# Side-chain replacements in a minibinder against a Streptomyces Ig-like domain-containing protein

The binder covered a largely nonpolar surface of its target, an Ig-like domain-containing protein from Streptomyces. Loops rich in leucine and proline formed much of this site, together with a strand, a polar turn and a short hydrophobic helix preceded by an aspartate.

Target sequence, possibly a single domain of the protein: MVCTGQQTQTYAPPLGPLPKPTVVSLDEDLTCVGGPFLTGHGTGTFIQQSSCLLPPPESTVLPLYSITYQWSNGQHSTITYTVTAVVQAGNQNVVTATGTVTSGYAQGSVVERQVTTLDLDVLSCLASNVDEQNGSEILTLLL

Starting minibinder, 65 residues: MSDKKFEYVTLEQLRAFVAEQAEKAKNPKLAAEIFDVLFEYANRYPGRFLKASELEIIRKYLEEN

Predicted complex (target, then binder):
Amino acid sequence: MVCTGQQTQTYAPPLGPLPKPTVVSLDEDLTCVGGPFLTGHGTGTFIQQSSCLLPPPESTVLPLYSITYQWSNGQHSTITYTVTAVVQAGNQNVVTATGTVTSGYAQGSVVERQVTTLDLDVLSCLASNVDEQNGSEILTLLL
Amino acid sequence: MSDKKFEYVTLEQLRAFVAEQAEKAKNPKLAAEIFDVLFEYANRYPGRFLKASELEIIRKYLEEN
């Protein structure tokens, strides 16, 4: 099953140049093919040390984060991810996370989550004004 | 290739920038904290760290703040 769509990350407090404890909230709208539902809405919240000058670290172990997806057929999936690759090319960042479905539809399946964002504006970063970031998403569930 | 501002900053260029801004920066403590973040970035992504144009924005910020 493959889903595509948009994600929004919001930050409280807004990100600045120096790392600080930040509540990160994820909100995702997905359209799917090859499964029992057509759409999904994903949400997650976690706390991390965040800076808009420092891209997310690649990890094979930690940090883990979870997103709960509500599917249009009334099912859900909770998926726990870790970031496995960060690629910067031109004005874009491509972040790949690998996860496992921990509960709900397709429990035990491997999942790849790929999010593409534009580079953050360095002026906004230095002013500590980065309170959200938007991206396109591809979600692949290996059944 | 006449405009270096669109090229990635090398580690050698970052070291030169830090040496310069350690003397020129308006707030030495803030500058030192920002230098630590920039070196961590360069260590994570060698050869794909910051564009020269972004480094110039940071230069102005350090000299003004």
């Amino acid at each position: 099953m493959v889903c595509t769509g948009q994600q929004t990350q919001t930050y409280a407090p807004p990100l600045g140049p120096l790392p600080k404890p930040t509540v990160v909230s994820l909100d995702e709208d997905l359209t799917c093919v090859g499964g029992p539902f057509l759409t999904g809405h994903g949400t997650g919240t976690f706390i991390q040390q965040s800076s808009c000058l420092l891209p997310p670290p690649e990890s094979t172990v930690l940090p883990l984060y979870s997103i709960t997806y509500q599917w249009s057929n009334g099912q859900h999936s909770t998926i726990t991810y870790t970031v496995t690759a960060v690629v910067q090319a031109g004005n874009q960042n491509v972040v790949t996370a690998t996860g496992t479905v921990t509960s709900g539809y397709a429990q035990g399946s491997v999942v790849e989550r790929q999010v593409t964002t534009l580079d953050l504006d360095v002026l906004s970063c230095l002013a500590s004004n980065v309170d959200e970031q938007n991206g396109s998403e591809i979600l692949t569930l290996l059944l | 290739m006449s405009d270096k501002k669109f090229e990635y900053v090398t580690l050698e260029q970052l070291r030169a920038f830090v040496a310069e801004q350690a003397e020129k920066a308006k707030n030495p403590k803030l500058a030192a904290e920002i230098f630590d973040v920039l070196f961590e970035y360069a260590n994570r992504y060698p050869g794909r760290f910051l564009k020269a144009s972004e480094l110039e924005i940071i230069r102005k910020y350090l000299e003004e703040n």

Binder helix 2 lay across target Leu18, Pro19 and the loop from Leu53 to Pro57. The following binder loop reached target Val86, Gly90, Asn91 and Asp119, and helix 3 met target Val122, Leu123 and Leu126. All structures and binding changes described here were computed predictions, not experimental observations. Each candidate was compared with the baseline, the best design at that point.

## 1. Glu54 to Asp

Replacing binder Glu54 with Asp was predicted to be neutral. In helix 3, Glu54 touched target Val122 and lay near the similarly charged Asp119. The shorter Asp kept the former contact and avoided the latter, but brought no net gain and was not adopted.

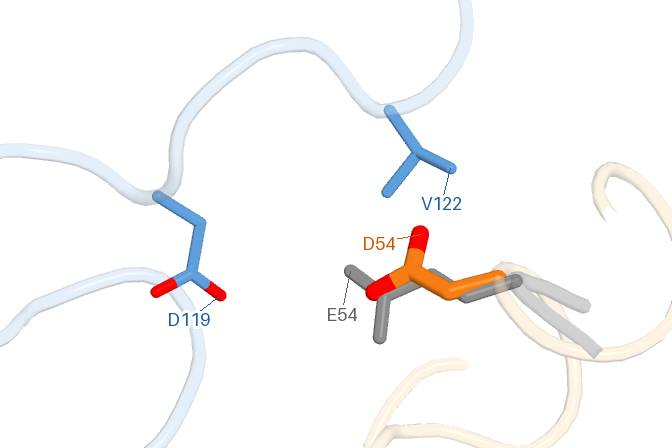
Glu54 (gray) to Asp (orange), with target Asp119 and Val122 in blue. Here and below, any dashes link polar atoms that lie close in one sampled model; some don't hold up in repeat predictions, and the text doesn't count them.

## 2. Ile57 to Leu

Changing Ile57 to Leu left predicted binding essentially unchanged. Both isomers rested against target Val122 and Leu123, suggesting that this helix 3 position tolerated either shape. Binder Ile58 also gained contact with target Leu126, but the starting design remained the baseline.

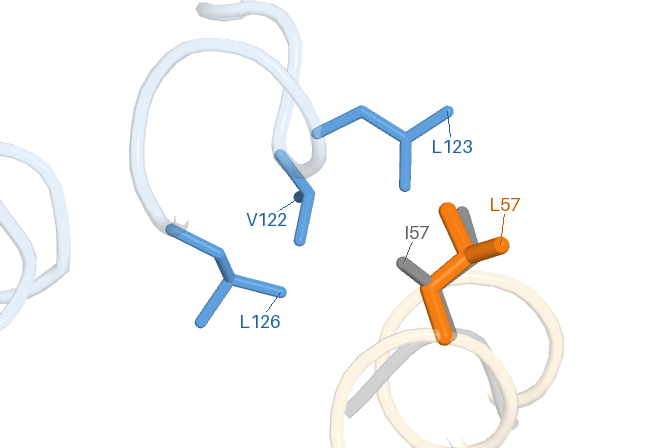
Ile57 to Leu, with target Val122, Leu123 and Leu126.

## 3. Val37 to Tyr

The Val37 to Tyr candidate was predicted to bind far worse. From helix 2, valine had nestled among target Leu18, Pro19, Leu53 and Leu54. The ring was probably too large for that space, although the candidate could not be placed reliably enough to assign contacts.

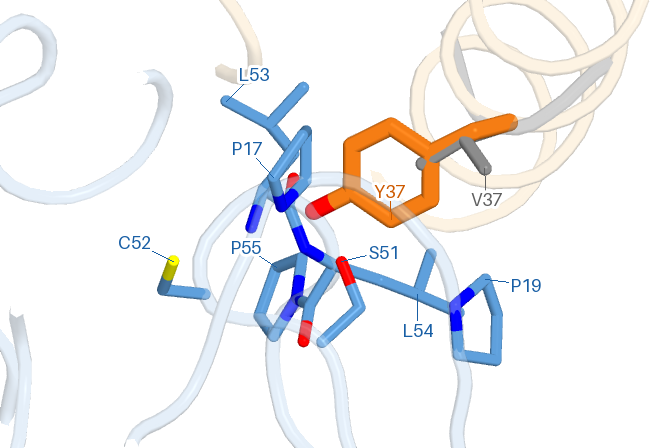
Val37 to Tyr, superimposed on the baseline pose, with target Pro19, Leu53 and Leu54.

## 4. Tyr41 to Ser

Tyr41 to Ser was predicted to be beneficial and was carried forward. This helix 2 tyrosine had lain against target Leu53, Leu54 and Pro55 and hydrogen-bonded to Gln88. Serine exchanged these interactions for a hydrogen bond to the Leu53 backbone, while binder Ile58 gained contact with target Leu126. A small hydroxyl-bearing residue may have let the helix settle more comfortably against the loop.

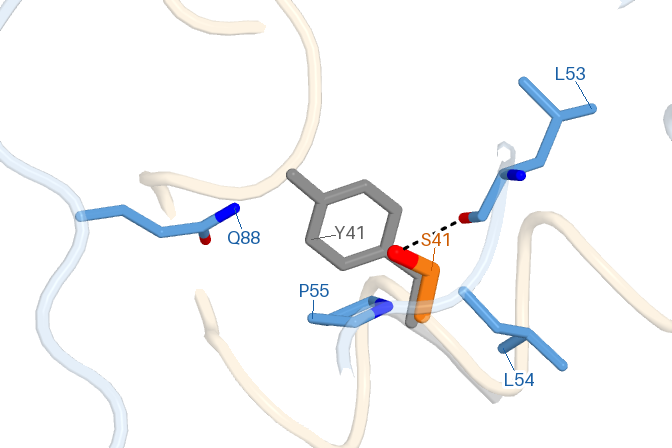
Tyr41 to Ser, with target Leu53, Leu54, Pro55 and Gln88.

## 5. Tyr45 to Leu

With Tyr45 changed to Leu, the design was predicted to bind better and became the baseline. This loop position kept its contacts with target Pro55 and Val86 but lost a hydrogen bond to the Pro56 backbone. Binder Arg44 also came to rest on target Pro55. Nonpolar fit apparently mattered more here than the hydrogen bond.

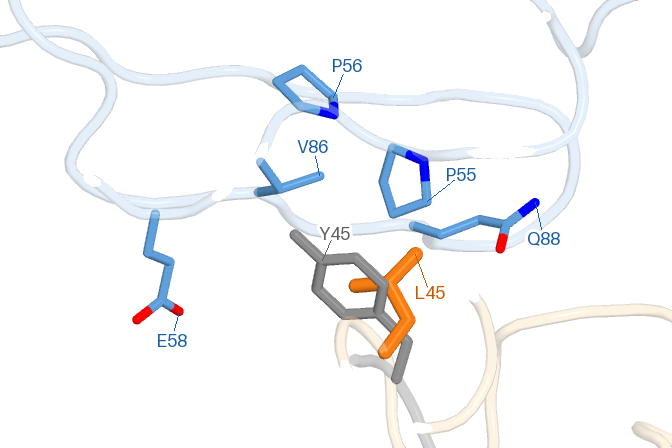
Tyr45 to Leu, with target Pro55, Pro56 and Val86.

## 6. Arg44 to Lys

Arg44 to Lys, in helix 2, was predicted to be deleterious. Arginine had stretched along target Leu54, Pro55 and Pro57 and hydrogen-bonded to the Pro55 backbone. Lysine retained only the packing against Pro55, so positive charge alone seemed insufficient.

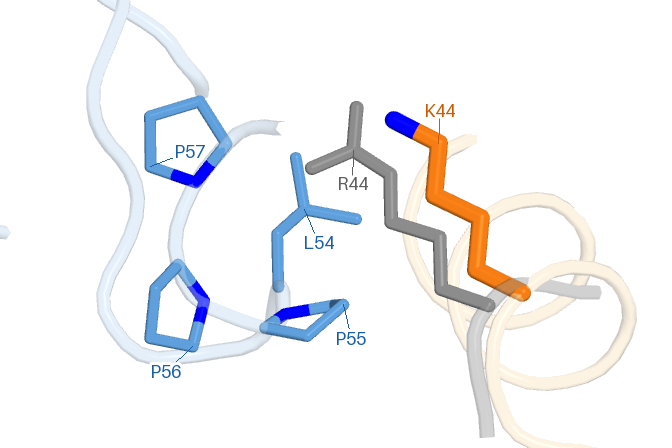
Arg44 to Lys, with target Leu54, Pro55 and Pro57.

## 7. Arg44 to Tyr

The candidate carrying Arg44 to Tyr was predicted to bind worse. Aromatic rings often stack well on proline, and this one did meet target Pro55. However, it reproduced neither arginine's backbone hydrogen bond nor its reach to Leu54 and Pro57.

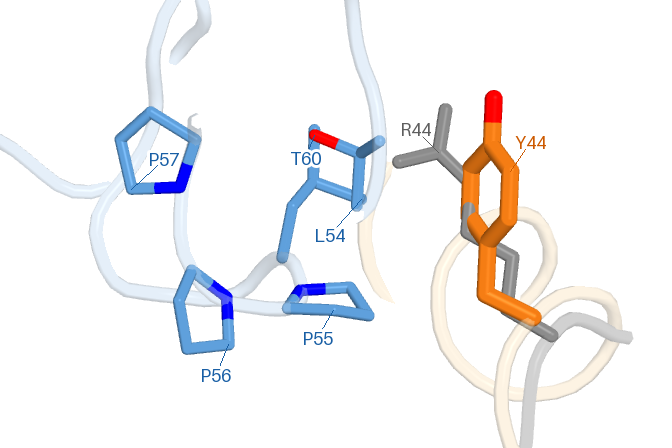
Arg44 to Tyr, with target Leu54, Pro55, Pro57 and Thr60.

## 8. Arg44 to Glu

A strongly deleterious effect was predicted for Arg44 to Glu. Glutamate made no persistent contact with the target, and a new contact between binder Tyr8 and target Gln88 did not compensate. A carboxylate cannot donate a hydrogen bond to a backbone carbonyl and is costly to bury, which may explain the severity.

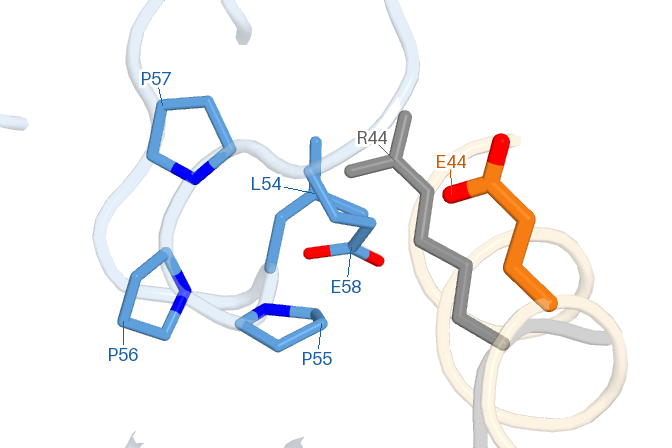
Arg44 to Glu, with the target segment from Leu54 to Glu58.

## 9. Arg44 to Leu

Replacing Arg44 with Leu was predicted to weaken binding. Leucine touched only target Pro55, although binder Ser41 picked up a contact with target Leu54. Hydrophobicity appeared to be no substitute for the length and hydrogen bonding of arginine, which was retained.

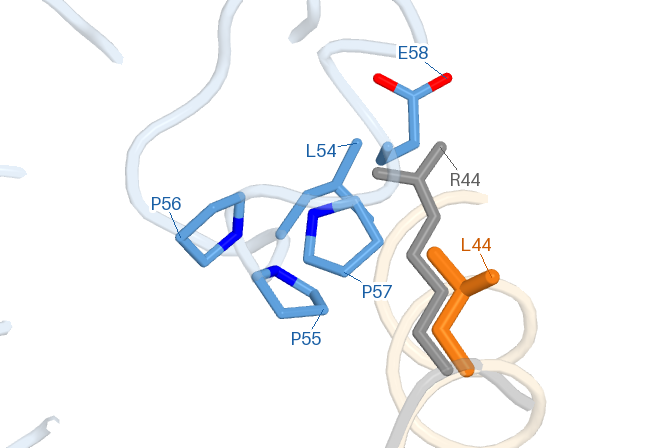
Arg44 to Leu, with target Leu54, Pro55 and Pro57.

## 10. Val37 to Ile

Val37 to Ile was predicted to be deleterious. Isoleucine still met target Pro19, Leu53 and Leu54 but no longer Leu18. Together with the tyrosine result, this suggested a close-fitting site with little room for even an extra carbon.

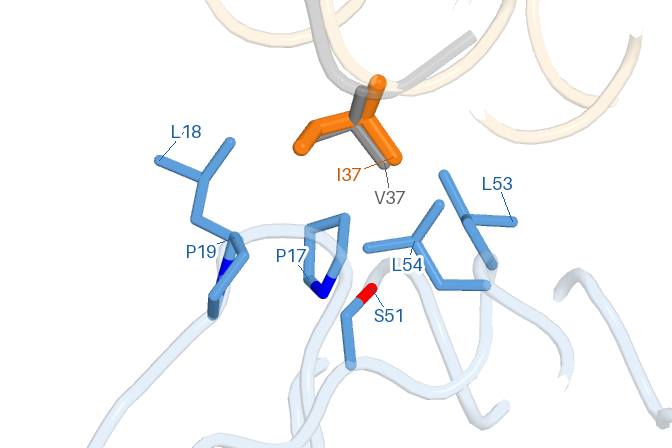
Val37 to Ile, with target Leu18, Pro19, Leu53 and Leu54.

## 11. Arg48 to Thr

The loop replacement Arg48 to Thr was predicted to be beneficial and joined Ser41 and Leu45 in the baseline. Arginine had hydrogen-bonded to the backbone of target Gln88, a residue that threonine only grazed. Meanwhile, binder Tyr8 gained a hydrogen bond to the target Gly90 backbone, so the benefit may have arisen indirectly through a local adjustment.

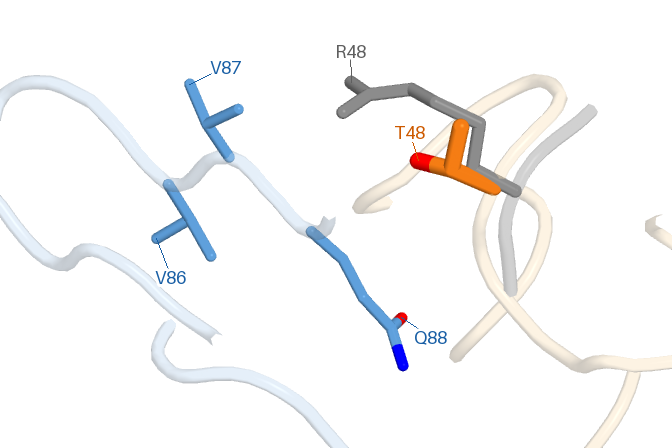
Arg48 to Thr, with target Val86, Val87 and Gln88.

## 12. Glu40 to Pro

With Glu40 changed to Pro, the design was predicted to bind much worse. The position lost its contact with target Leu54, binder Ser41 and Arg44 lost their hydrogen bonds to the target backbone, and binder Phe6 left target Gly90. New contacts from binder Phe49 to target Pro55 and Gln88 did not offset this. Proline lacks a backbone amide hydrogen and probably distorted helix 2.

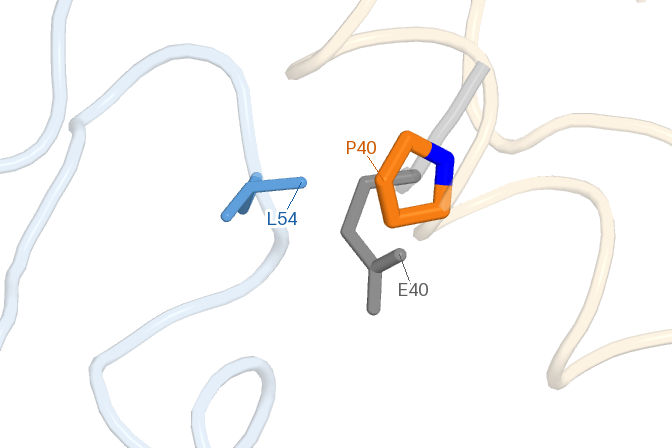
Glu40 to Pro, with target Leu54.

## 13. Glu54 to Asp

On the updated baseline, Glu54 to Asp was predicted to be deleterious. Asp again kept target Val122 and avoided Asp119, and binder Ile58 gained contact with Val122. This time, however, target Gly90 lost its packing with binder Phe6 and its backbone hydrogen bond with binder Lys51. Those losses may explain why a previously neutral replacement became costly.

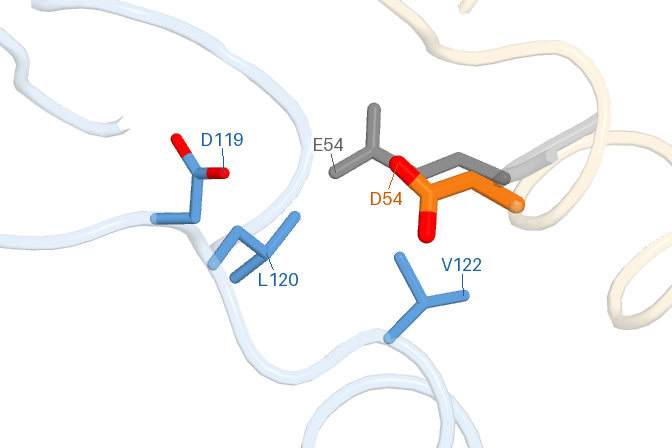
Glu54 to Asp, with target Asp119, Leu120 and Val122.

## 14. Ile58 to Val

Shortening Ile58 to Val in helix 3 was predicted to be strongly deleterious. Either residue only brushed target Val122 and Leu126. Elsewhere, binder Phe6 lost target Gly90, binder Tyr8 gained target Gln88, and binder Phe49 gained target Leu53 and Leu54. These shifts hinted at rearrangement but did not explain so large an effect.

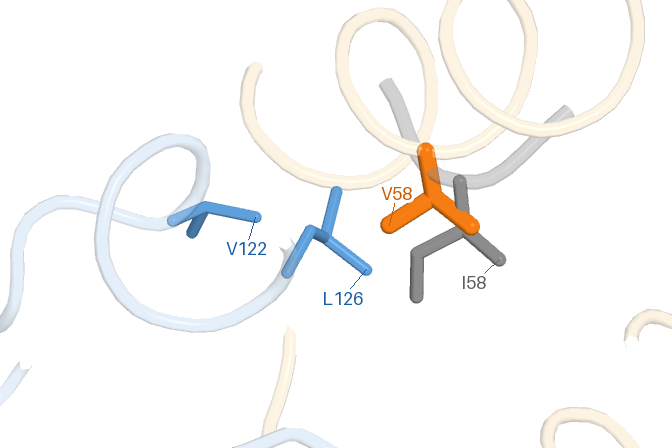
Ile58 to Val, with target Val122 and Leu126.

## 15. Ile34 to Tyr

The Ile34 to Tyr candidate was predicted to bind far worse. In helix 2, isoleucine had scarcely reached target Leu18, whereas tyrosine engaged Pro17, Leu18 and Leu126. Binder Ile58 also gained contact with target Val122 and Leu126. The added contacts did not account for the loss, though crowding by the ring was a possibility.

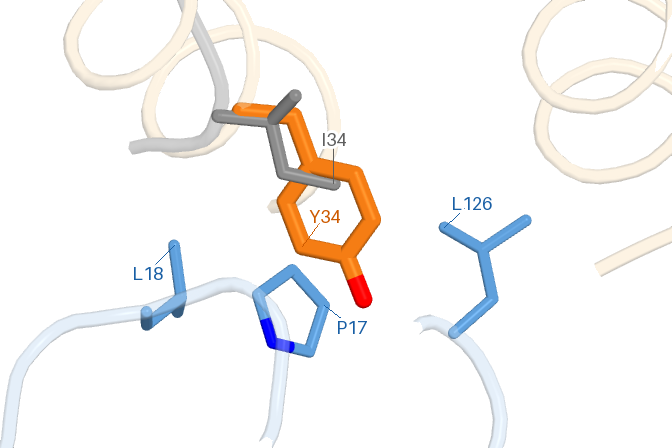
Ile34 to Tyr, with target Pro17, Leu18 and Leu126.

## 16. Leu45 to Val

Worse binding was predicted for Leu45 to Val. Valine kept target Pro55 but touched Gln88 instead of Val86. The binder Phe49 backbone gained a hydrogen bond to target Gln88, and binder Ile58 met target Val122. Leucine, which was retained, perhaps offered enough length to span Pro55 and Val86 without the bulk of tyrosine.

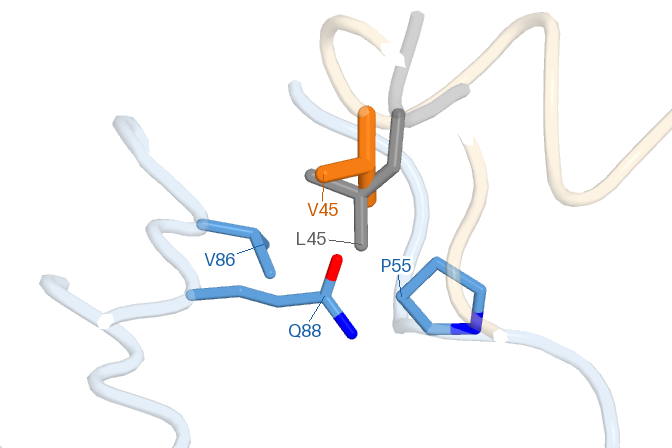
Leu45 to Val, with target Pro55, Val86 and Gln88.

## The resulting design and the target's preferences

The best design combined Tyr41 to Ser, Tyr45 to Leu and Arg48 to Thr. It was predicted to bind far better than the starting design, with a confidently modelled interface.

Final sequence: MSDKKFEYVTLEQLRAFVAEQAEKAKNPKLAAEIFDVLFESANRLPGTFLKASELEIIRKYLEEN

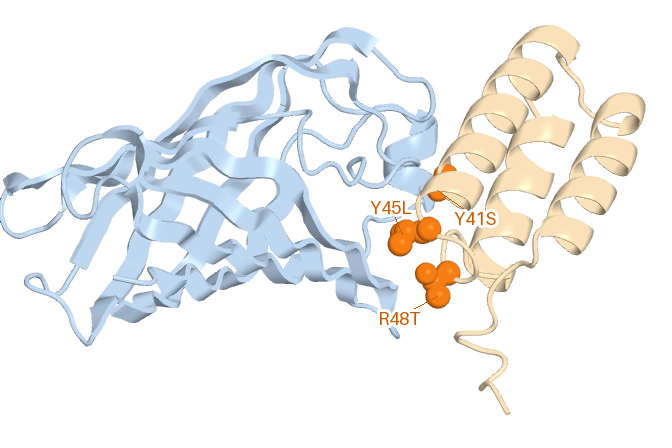
The final complex, with the target in pale blue, the binder in pale orange, and binder Ser41, Leu45 and Thr48 as orange spheres.

Against the target's leucine- and proline-rich loops, the predictions favored closely fitted side chains and hydrogen bonds to the backbone. In the binder, this meant a compact valine at 37, a small hydrogen-bonding serine at 41, arginine at 44 and a medium-sized aliphatic leucine at 45. Threonine was preferred to arginine at 48. Binder Phe6, Tyr8 and Lys51, none of them varied, held the turn around target Gly90, and Lys51 formed a salt bridge with target Asp119. The target helix was covered by binder Tyr61 and either isoleucine or leucine at 57.

The predictions argued against enlarging binder Val37, replacing Arg44 (especially with an acid), placing tyrosine at 34 or proline at 40, and shortening Leu45, Ile58 or, in the final design, Glu54. Overall, they favored the right size and shape at each position over simply adding contacts.